# Which Side Chains Suit a Cyclophilin's Binding Face?

Begin with a phenylalanine on the target's surface, a greasy aromatic ring that a binder can cover from two separate places along its chain. The target is a peptidyl-prolyl cis-trans isomerase, one of the enzymes that flip the peptide bond before proline.

Target sequence: MRSFITLLCSLTALTFSACQSSSQSTKSAAEPKESSSQVEAPIVTDIDIALYTSAGVIEAKLYASKTPVTVANFLNLAQRGYYNGLRFHRVIPDFMIQGGDPYGTGAGGPGYRFEDEFHPALRHNRAGIFSMANAGPGTNGSQFFITHKATSWLDQRHSVFGEVTKGQSVVNKIRQGATIERIEILDSTDALFAQQARRIAAWNRVLVANGY

Starting binder, a 74-residue minibinder: QTEQEKIKEFILKNLDEDVAEFKKDLKDLKKINISKEEILSGVSSFFTMGLDEELQEIFKEKYKDAIEEVYKDQ

Folding the sequences together gives this model.
Amino acid sequence: MRSFITLLCSLTALTFSACQSSSQSTKSAAEPKESSSQVEAPIVTDIDIALYTSAGVIEAKLYASKTPVTVANFLNLAQRGYYNGLRFHRVIPDFMIQGGDPYGTGAGGPGYRFEDEFHPALRHNRAGIFSMANAGPGTNGSQFFITHKATSWLDQRHSVFGEVTKGQSVVNKIRQGATIERIEILDSTDALFAQQARRIAAWNRVLVANGY
Amino acid sequence: QTEQEKIKEFILKNLDEDVAEFKKDLKDLKKINISKEEILSGVSSFFTMGLDEELQEIFKEKYKDAIEEVYKDQ
């Protein structure tokens, strides 16, 4: 099945050339900016989402301030509709629910892989942890899981990137075959996507080539 | 019985059904020209949950056998 989705994210980025005070008599005038070039990078803050499933709504906070690469990947896939209609293909009682595979088998992904992103403050220490599924070190793609309870043996093996803020009862009700209907991003992604722009551009080339 | 042992028992109990569902999905993937190599590259992700090396090998072999069976004409 081919899906031709060309989604152009219009990022309005203000780019500043350093103001240079020089007496140059050239054929064309530069566009100088008089103000100091001390534009500070936007602060990346955590980003809330609503995950709409066939069993109800799960609200979560994604830790963009701590795991920006992982959160940027997830939100870029979400905004492109990549997760829409995908199922939770692996549900293990009293452990976790896993989804985000376009094949629905556990063997698929977005056509690219990226490095693990571990943060010392982020552990599998409770119910409702969002974490990346993988096939070993550095093999993150699109598959993720949400915990039913603490799964501390996964620490330093799976990248924690968020937590449920409302709807753990929905997580606990989800059975194999339940679907992600859509993901709503409740905060601005501008700072995060600007920070991760090169990665997102590379990922989007792969996604477009694969019909996303 | 530990939490991990309960999880292992559930996984083993459901292994044959999970492999059968996997084969069914593979047949659909084959129809849309998803290659054997792409499927094989992802099979180990089922088992990286850190539960048990022996369990991981059992799953890996079962799922590889299923892939080879569905793709045997290639």
């Amino acid at each position: 099945m081919r899906s031709f989705i060309t989604l152009l994210c219009s990022l309005t980025a203000l780019t500043f050339s350093a103001c240079q005070s020089s007496s140059q008599s050239t054929k064309s005038a530069a566009e100088p900016k008089e103000s100091s070039s001390q534009v500070e990078a936007p602060i990346v803050t955590d980003i809330d989402i609503a995950l709409y499933t066939s069993a109800g709504v799960i609200e979560a906070k994604l830790y963009a301030s701590k795991t920006p690469v992982t959160v940027a990947n997830f939100l870029n896939l979400a905004q492109r509709g990549y997760y829409n209609g995908l199922r939770f293909h692996r549900v293990i009682p009293d452990f976790m629910i896993q989804g985000g595979d376009p094949y629905g088998t556990g063997a698929g992904g977005p056509g690219y892989r990226f490095e693990d992103e571990f943060h010392p403050a982020l552990r599998h220490n409770r119910a409702g942890i969002f974490s990346m599924a993988n096939a070993g070190p550095g093999t993150n793609g699109s598959q993720f899981f949400i915990t039913h309870k603490a799964t501390s043996w996964l620490d330093q093996r799976h990248s924690v990137f968020g937590e449920v803020t409302k709807g753990q009862s929905v997580v606990n009700k989800i059975r194999q075959g339940a679907t992600i209907e859509r993901i709503e991003i409740l905060d601005s992604t501008d700072a995060l996507f600007a920070q991760q722009a090169r990665r997102i551009a590379a990922w989007n080339r792969v996604l477009v080539a694969n019909g996303y | 019985q530990t939490e991990q042992e309960k999880i292992k028992e559930f996984i083993l109990k459901n292994l044959d059904e999970d492999v059968a569902e996997f084969k069914k999905d593979l047949k659909d993937l084959k129809k849309i020209n998803i290659s054997k190599e792409e499927i094989l590259s992802g099979v180990s992700s089922f088992f990286t949950m850190g539960l048990d090396e022996e369990l991981q090998e059992i799953f890996k072999e079962k799922y590889k056998d299923a892939i080879e069976e569905v793709y045997k004409d290639q």

That ring is the target's Phe95. In the starting design, Ile7 on the binder's helix 1 and Met49 in a later loop both pack on it. Ile7 and Gln4 also cover the target's Trp153, Glu3 forms a salt bridge with its Lys149, and Leu29, Ile34 and Ile39 gather around its Tyr103.

A structure prediction model produced every structure and binding outcome described here; none was measured. Each mutant is compared with the baseline, the best design so far, and all replacements are in the binder.

## 1. Gln4Phe/Ile32Phe/Ile34Thr

What happens when Gln4 and Ile32, both on helix 1, become phenylalanine while Ile34, in the loop that follows, becomes threonine?

Result: The mutant ranks lower than the starting design, which remains the baseline. There, Gln4 packs on the target's Trp153 and Ile34 on its Tyr103, while Ile32 has no steady target contact. The mutant's own placement is too uncertain to show what the new side chains touch, so the contacts cannot explain the drop.

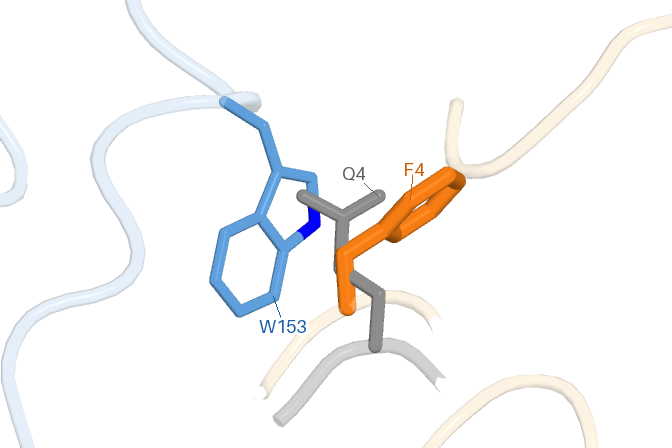
Close-up of Gln4Phe near the target's Trp153, with the old side chain in gray, the new one in orange and target residues in blue. Dashes in these pictures mark polar contacts in a single prediction; the text follows the consensus of the predictions, so the two can differ.

## 2. Gln4Glu/Ile7Val/Met49Val

Can helix 1 take a negative charge at position 4 and a slimmer side chain at 7, while the loop swaps Met49 for valine?

Result: This mutant ranks higher and becomes the baseline. Glu4 still packs on the target's Trp153, and Val7 still covers Phe95 and Trp153. Val49 keeps Phe95, Met96 and Phe145, trades Leu154 for Ala133, and gains a hydrogen bond from its backbone to Arg90. The whole pose shifts too: Glu3 now also packs on Trp153, Ser45 hydrogen-bonds to Arg113, and Phe47 pairs backbone to backbone with Gly106, while Gly50 loses its backbone bond to Arg157. A smaller side chain at 49 may suit this spot, but the three replacements arrive together.

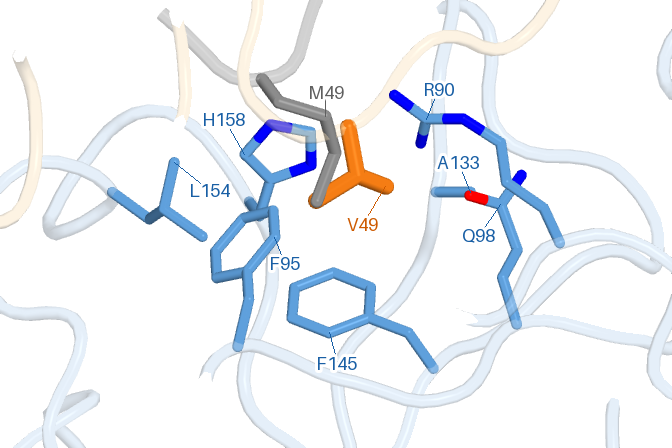
Close-up of Met49Val with the target's Arg90, Phe95, Ala133, Phe145 and Leu154.

## 3. Ile39Met/Phe47Ala

Does helix 2 gain from a longer, flexible side chain at 39, and can the loop give up the large ring of Phe47?

Result: The pair is predicted to be helpful, and the mutant is the new baseline. Met39 packs on the target's Tyr103 just as Ile39 did. Ala47 drops Phe47's contacts with Ala135 and Thr139 but keeps Ala133, Asn134, Gln143 and the backbone pairing with Gly106. Its backbone also gains a hydrogen bond to Gln98, perhaps because the smaller side chain leaves room for it.

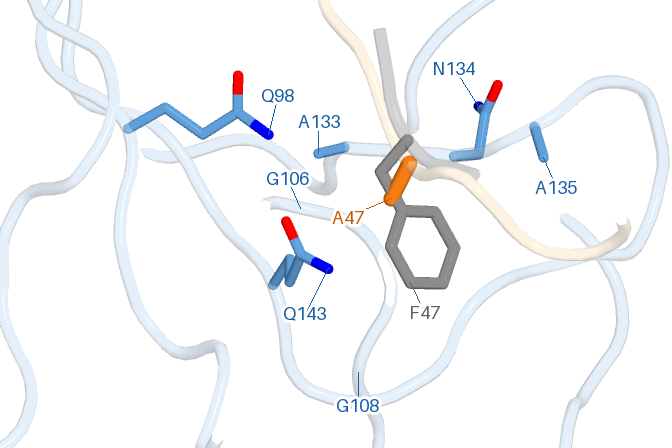
Close-up of Phe47Ala with the target's Gln98, Gly106, Ala133, Asn134 and Gln143.

## 4. Glu3Leu/Phe10Trp/Glu38Leu

What if two acids, Glu3 on helix 1 and Glu38 on helix 2, become leucine, and Phe10 on helix 1 grows into tryptophan?

Result: Together these are expected to reduce affinity, so the baseline stands. Leu3 packs on the target's Lys149 and Trp153, but the salt bridge Glu3 made with Lys149 is gone. Leu38 has no steady contact where Glu38 hydrogen-bonded to Tyr103, and Ile34 also loses Tyr103. Trp10 still covers Ile92 and Pro93. A likely reason is that leucine cannot replace the acids' polar contacts.

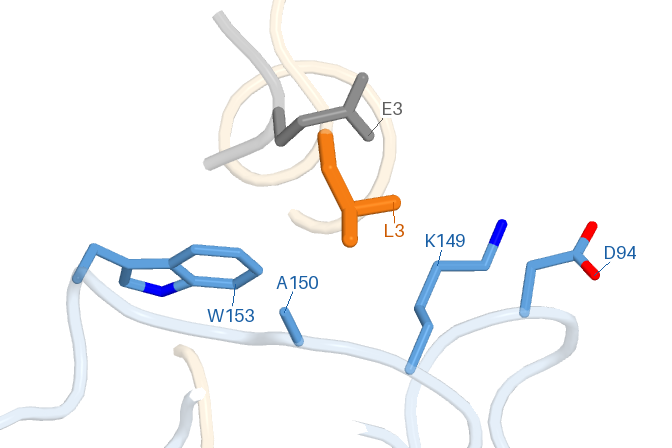
Close-up of Glu3Leu with the target's Lys149 and Trp153.

## 5. Glu4Gly/Val7Leu

How much does the side chain at position 4 matter if it is removed altogether, with Val7, one turn along helix 1, enlarged to leucine?

Result: The mutant ranks far lower, and the baseline is kept. Glu4 had been packing on the target's Trp153 and forming a salt bridge with Arg157; Gly4 only grazes Trp153. Leu7 holds the same partners as Val7, Phe95 and Trp153, and Thr48 gains a hydrogen bond to Arg90. The lost charge pair is a plausible cause, though Val7Leu is not cleared.

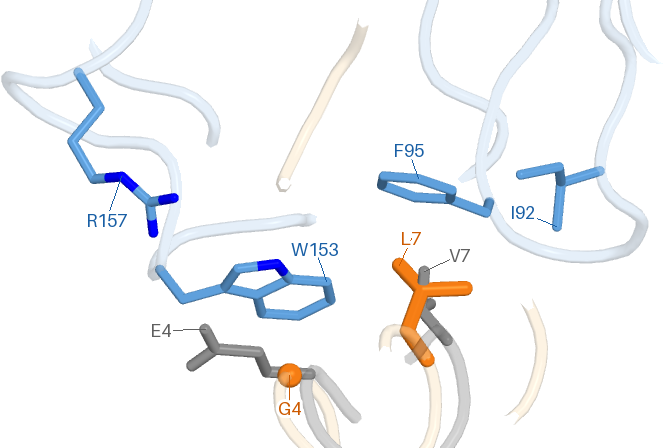
Close-up of Glu4Gly and Val7Leu with the target's Phe95, Trp153 and Arg157.

## 6. Glu4Lys/Ala47Ile

Would a positive charge serve at position 4 of helix 1, alongside a bulkier, branched side chain at loop position 47?

Result: No gain here: the mutant ranks lower and is set aside. Lys4 still packs on the target's Trp153, but now sits near Arg157, where like charges probably repel. Ile47 keeps its packing and its Gly106 pairing, yet loses the backbone bond to Gln98. Val49 picks up His158, which does not make up the difference.

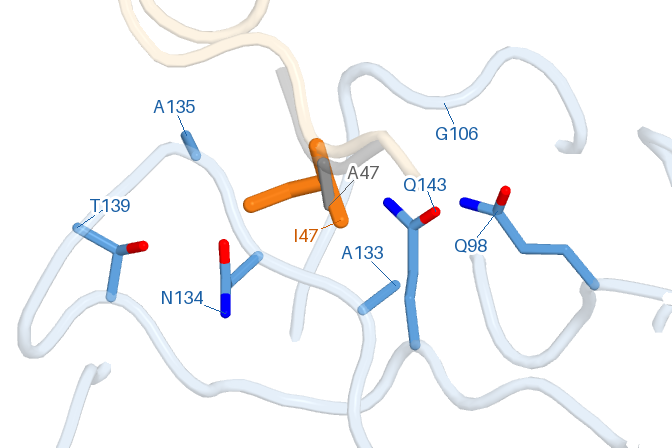
Close-up of Ala47Ile with the target's Gln98, Gly106, Ala133 and Asn134.

## 7. Phe10Leu/Leu51Tyr/Tyr63Ile

What follows when Phe10 on helix 1 and Tyr63 on helix 3 lose their rings, while Leu51 in the loop gains one?

Result: The three are predicted to be strongly harmful, leaving the baseline as it was. Leu10 still packs on the target's Ile92 and Pro93. Tyr51 packs on and hydrogen-bonds to Arg90, but the backbone bond from position 51 to Arg157 disappears. Tyr63 had only grazed Thr105, and Ile63 reaches nothing steadily. Elsewhere, Phe46 gains Thr105 and Ile34 loses Tyr103. These mixed changes do not account for so large a fall.

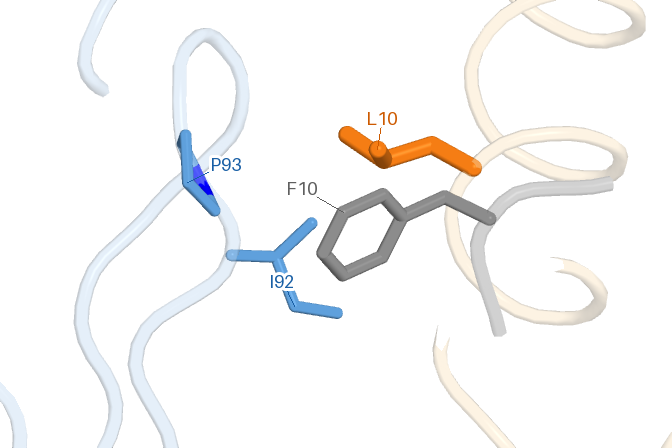
Close-up of Phe10Leu with the target's Ile92 and Pro93.

## 8. Glu3Thr/Phe22Thr/Leu29Met

Can three helix 1 positions change at once, with threonine at 3 and 22 and methionine at 29?

Result: A large drop in rank follows, and the baseline holds. Thr3 still packs on the target's Trp153 but has no salt bridge with Lys149. Thr22 loses Phe22's packing on Thr105, and Asp25 lets go of Thr105 as well. Met29 keeps Tyr103, though Ile34 does not. The small, uncharged threonines probably cannot do the work of an acid and an aromatic ring.

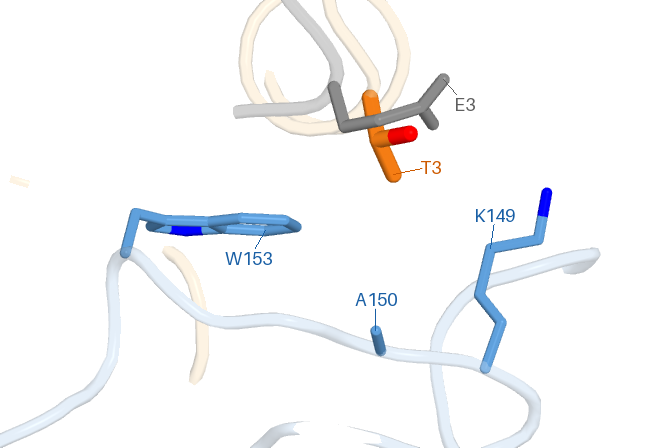
Close-up of Glu3Thr with the target's Lys149 and Trp153.

## 9. Leu29Ile/Phe46Gln

Is a branched side chain acceptable at 29, near the end of helix 1, and a polar one at 46 in the loop?

Result: Taken together, they are predicted to be harmful, so neither is carried forward. Ile29 barely reaches the target's Tyr103, which Leu29 had packed on. Gln46 stays against Gly106 and its side chain hydrogen-bonds to the backbone of Ala107. Nearby, Ser45 loses Arg113, Ala47 loses Gln143, and Thr48 loses its backbone pairing with Asn134, while Val49 gains His158. The weaker greasy contact at 29 may contribute.

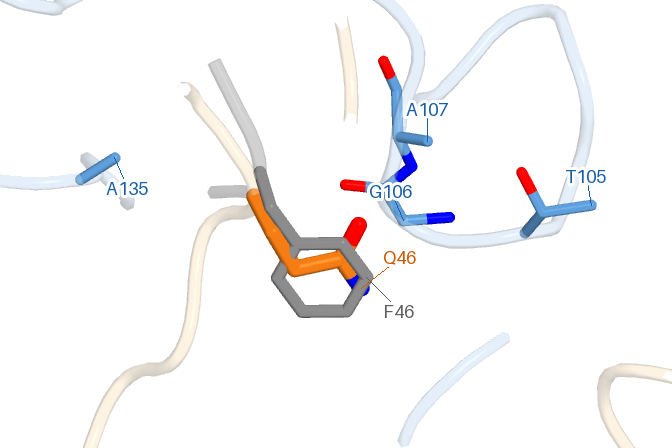
Close-up of Phe46Gln with the target's Thr105, Gly106 and Ala107.

## 10. Val7Met/Phe46Arg/Leu51Gln

Suppose helix 1 takes methionine at 7 while the loop takes arginine at 46 and glutamine at 51. Does the site accept them?

Result: Affinity is expected to be sharply reduced, and the baseline does not move. Met7 still packs on the target's Phe95 and Trp153. Arg46 touches Thr105 and Gly106 and its side chain bonds to the backbone of Thr105, but it lies near Arg90, a probable clash of like charges. Gln51 loses the backbone bond to Arg157. New contacts, including a salt bridge between Asp18 and Arg90, come as Glu3 loses Lys149 and Ser45 loses Arg113.

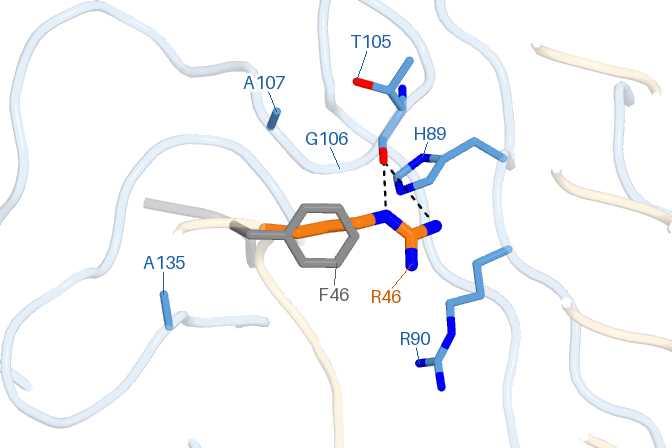
Close-up of Phe46Arg with the target's Arg90, Thr105, Gly106 and Ala107.

## 11. Phe10Tyr/Ser45Asn/Thr48Gly

What if Phe10 on helix 1 gains a hydroxyl, Ser45 at the end of helix 2 becomes asparagine, and loop residue Thr48 gives up its side chain?

Result: The mutant ranks far higher and becomes the baseline. Tyr10 packs on the target's Ile92 and Pro93 as Phe10 did. Asn45 merely grazes its surroundings, without Ser45's hydrogen bond to Arg113, and Gly48 loses the backbone pairing with Asn134. Phe46 loses Ala107 and Ala47 loses Gln143, while Val49's backbone gains a bond to Gln98. On balance contacts are lost, so they do not explain the size of the gain, and no single replacement can be credited.

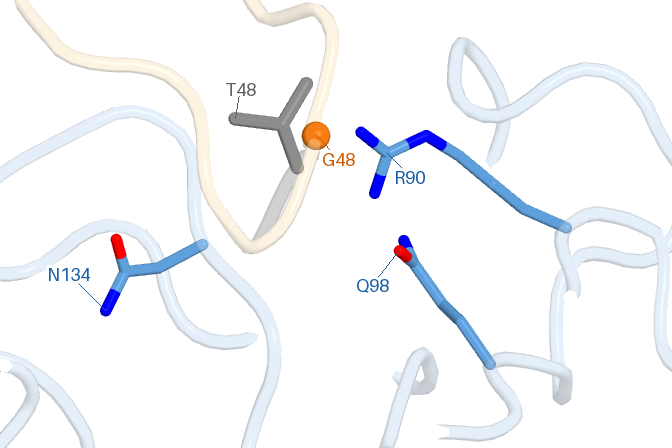
Close-up of Thr48Gly with the target's Arg90, Gln98 and Asn134.

## 12. Leu29Trp/Met39Gln

Could a large aromatic ring at 29 on helix 1 pair well with a polar glutamine at 39 on helix 2?

Result: The mutant ranks far lower, so the baseline is retained. Trp29 packs on the target's Tyr103 and its side chain hydrogen-bonds to that residue's backbone. Gln39, however, has no steady contact, where Met39 packed on Tyr103, and Ile34 loses the same ring. Polar glutamine is probably a poor stand-in for greasy methionine here.

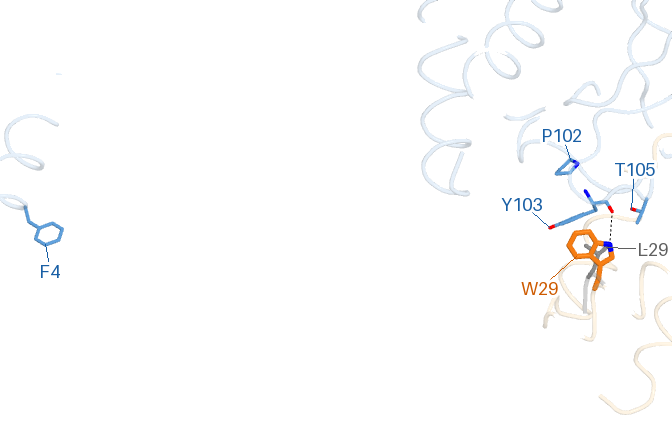
Close-up of Leu29Trp with the target's Pro102, Tyr103 and Thr105.

## 13. Glu3Asp/Asp25Ala

On helix 1, can the acid at 3 be shortened while the acid at 25 is removed?

Result: The pair is predicted to be harmless, ranking about level with the baseline, which stays in place. Asp3 preserves both the salt bridge with the target's Lys149 and the packing on Trp153. Ala25 gives up the salt bridge with Arg87 and barely touches Thr105. The Arg87 pairing may therefore add little, unless the two effects offset each other.

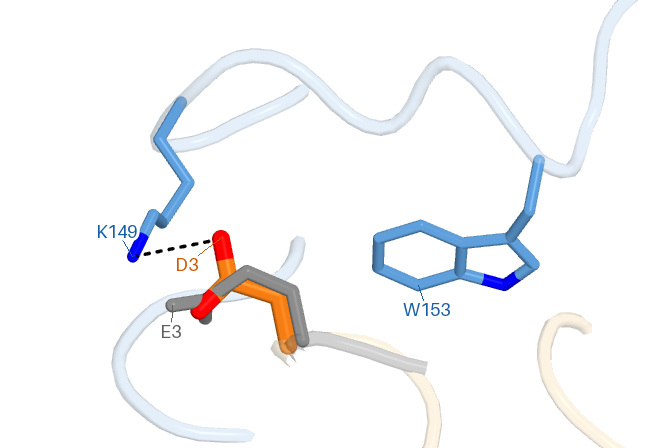
Close-up of Glu3Asp with the target's Lys149 and Trp153.

## 14. Leu29Gln/Ile34Phe/Asn45Gln

What do a polar side chain at 29, a ring at 34 in the next loop and a longer amide at 45 do together?

Result: They are expected to reduce affinity greatly, and the baseline survives. Gln29 has no steady contact, unlike Leu29, which packed on the target's Tyr103. Phe34 holds Tyr103 and adds Ile5, and Gln45 only grazes its neighbors, as Asn45 did. The pose shifts, and Glu38 loses Tyr103 entirely. Putting a polar group at 29 is one likely fault.

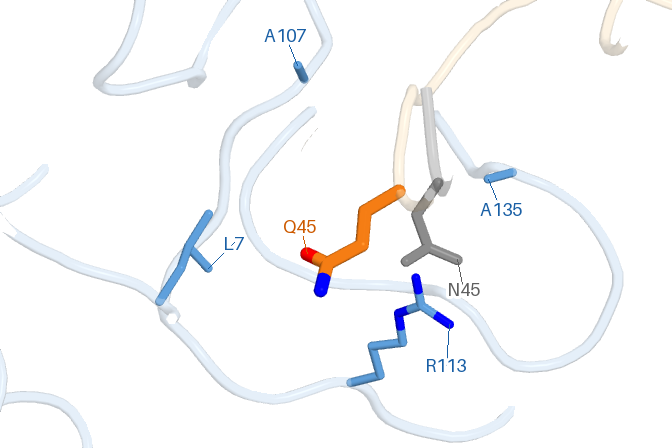
Close-up of Asn45Gln with the target's Ala107, Arg113 and Ala135.

## 15. Glu3Asp/Ala47Ile/Val49Met

With aspartate again at position 3, can the loop carry larger side chains at both 47 and 49?

Result: Ranking falls steeply, and the baseline is unchanged. Asp3 again keeps the target's Lys149 and Trp153. Ile47 loses its backbone bonds to Gln98 and Gly106, packing on Ala135 instead of Asn134. Met49 touches Phe95, Met96, Ala133, Phe145 and His158, but its backbone bonds to Arg90 and Gln98 are gone. The added bulk probably disturbs the loop's backbone contacts.

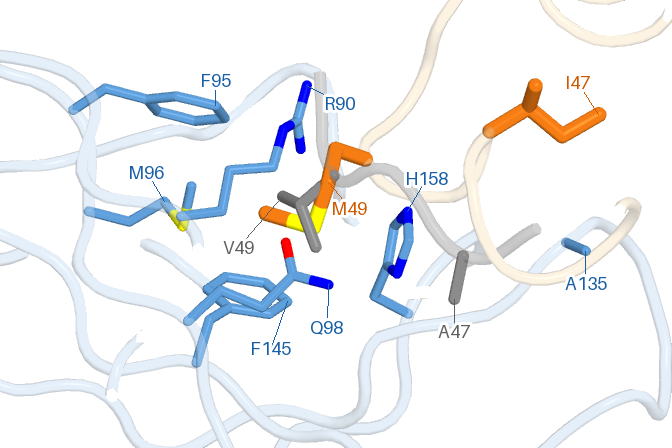
Close-up of Ala47Ile and Val49Met with the target's Arg90, Phe95, Gln98, Ala135 and His158.

## 16. Ile32Val/Gly42Val/Val49Phe

Can position 49 hold a full aromatic ring, with valine placed at 32 on helix 1 and 42 on helix 2?

Result: This mutant also ranks far lower, and the baseline stays. Phe49 packs only on the target's Phe95 and Met96, losing Ala133, Phe145 and the backbone bonds to Arg90 and Gln98. Val42 gains packing on Ala107, and Val32, like Ile32, touches nothing steadily. Asp25 loses Thr105, while Ile34 and Glu38 lose their packing on Tyr103. Phenylalanine is probably too large at 49.

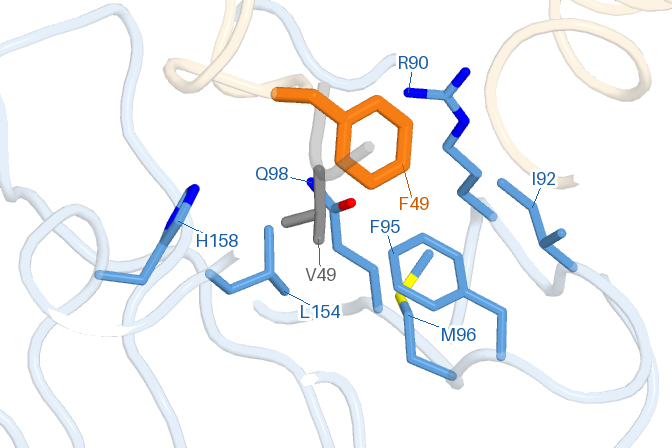
Close-up of Val49Phe with the target's Arg90, Phe95, Met96 and Gln98.

## The design that stands at the end

The best design overall is the Phe10Tyr/Ser45Asn/Thr48Gly mutant, which also carries Gln4Glu, Ile7Val, Ile39Met, Phe47Ala and Met49Val. It ranks far higher than the starting design, and its interface is predicted with confidence.

Final sequence: QTEEEKVKEYILKNLDEDVAEFKKDLKDLKKINISKEEMLSGVSNFAGVGLDEELQEIFKEKYKDAIEEVYKDQ

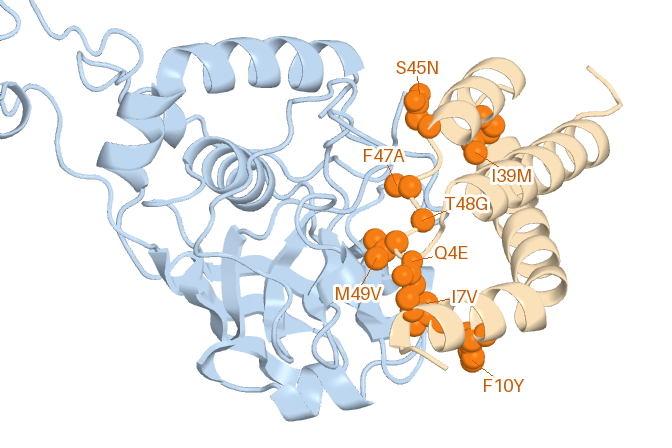
The whole final complex, with the target in pale blue, the binder in pale orange and the side chains that differ from the start as orange spheres.

## What this target wants from a binder

The predictions favor an acid at binder position 3, where both glutamate and aspartate pair with the target's Lys149, and glutamate at 4, against Trp153 and near Arg157. Glycine or lysine at 4 appears only in lower-ranking mutants. Valine at 7 covers Phe95 and Trp153; leucine and methionine keep those contacts but come in losing combinations, so their own effect is unclear. Position 10 packs on Ile92 and Pro93 whichever ring or leucine it holds, and tyrosine belongs to the best design.

Around Tyr103, the predictions favor greasy side chains: leucine at 29, isoleucine at 34 and methionine at 39, with Glu38 beside them. Glutamine at 29 or 39 loses contact and is best avoided.

In the loop, small side chains look best: alanine at 47 and valine at 49, which let the backbone bond to Gln98 and Arg90. Bulk at either position goes with lost backbone bonds and lower rank, though always alongside other replacements. At 46, phenylalanine is the safer choice, and a positive charge near Arg90 is a risk. The salt bridge from Asp25 to Arg87 seems dispensable, and why Tyr10, Asn45 and Gly48 do so well together remains open.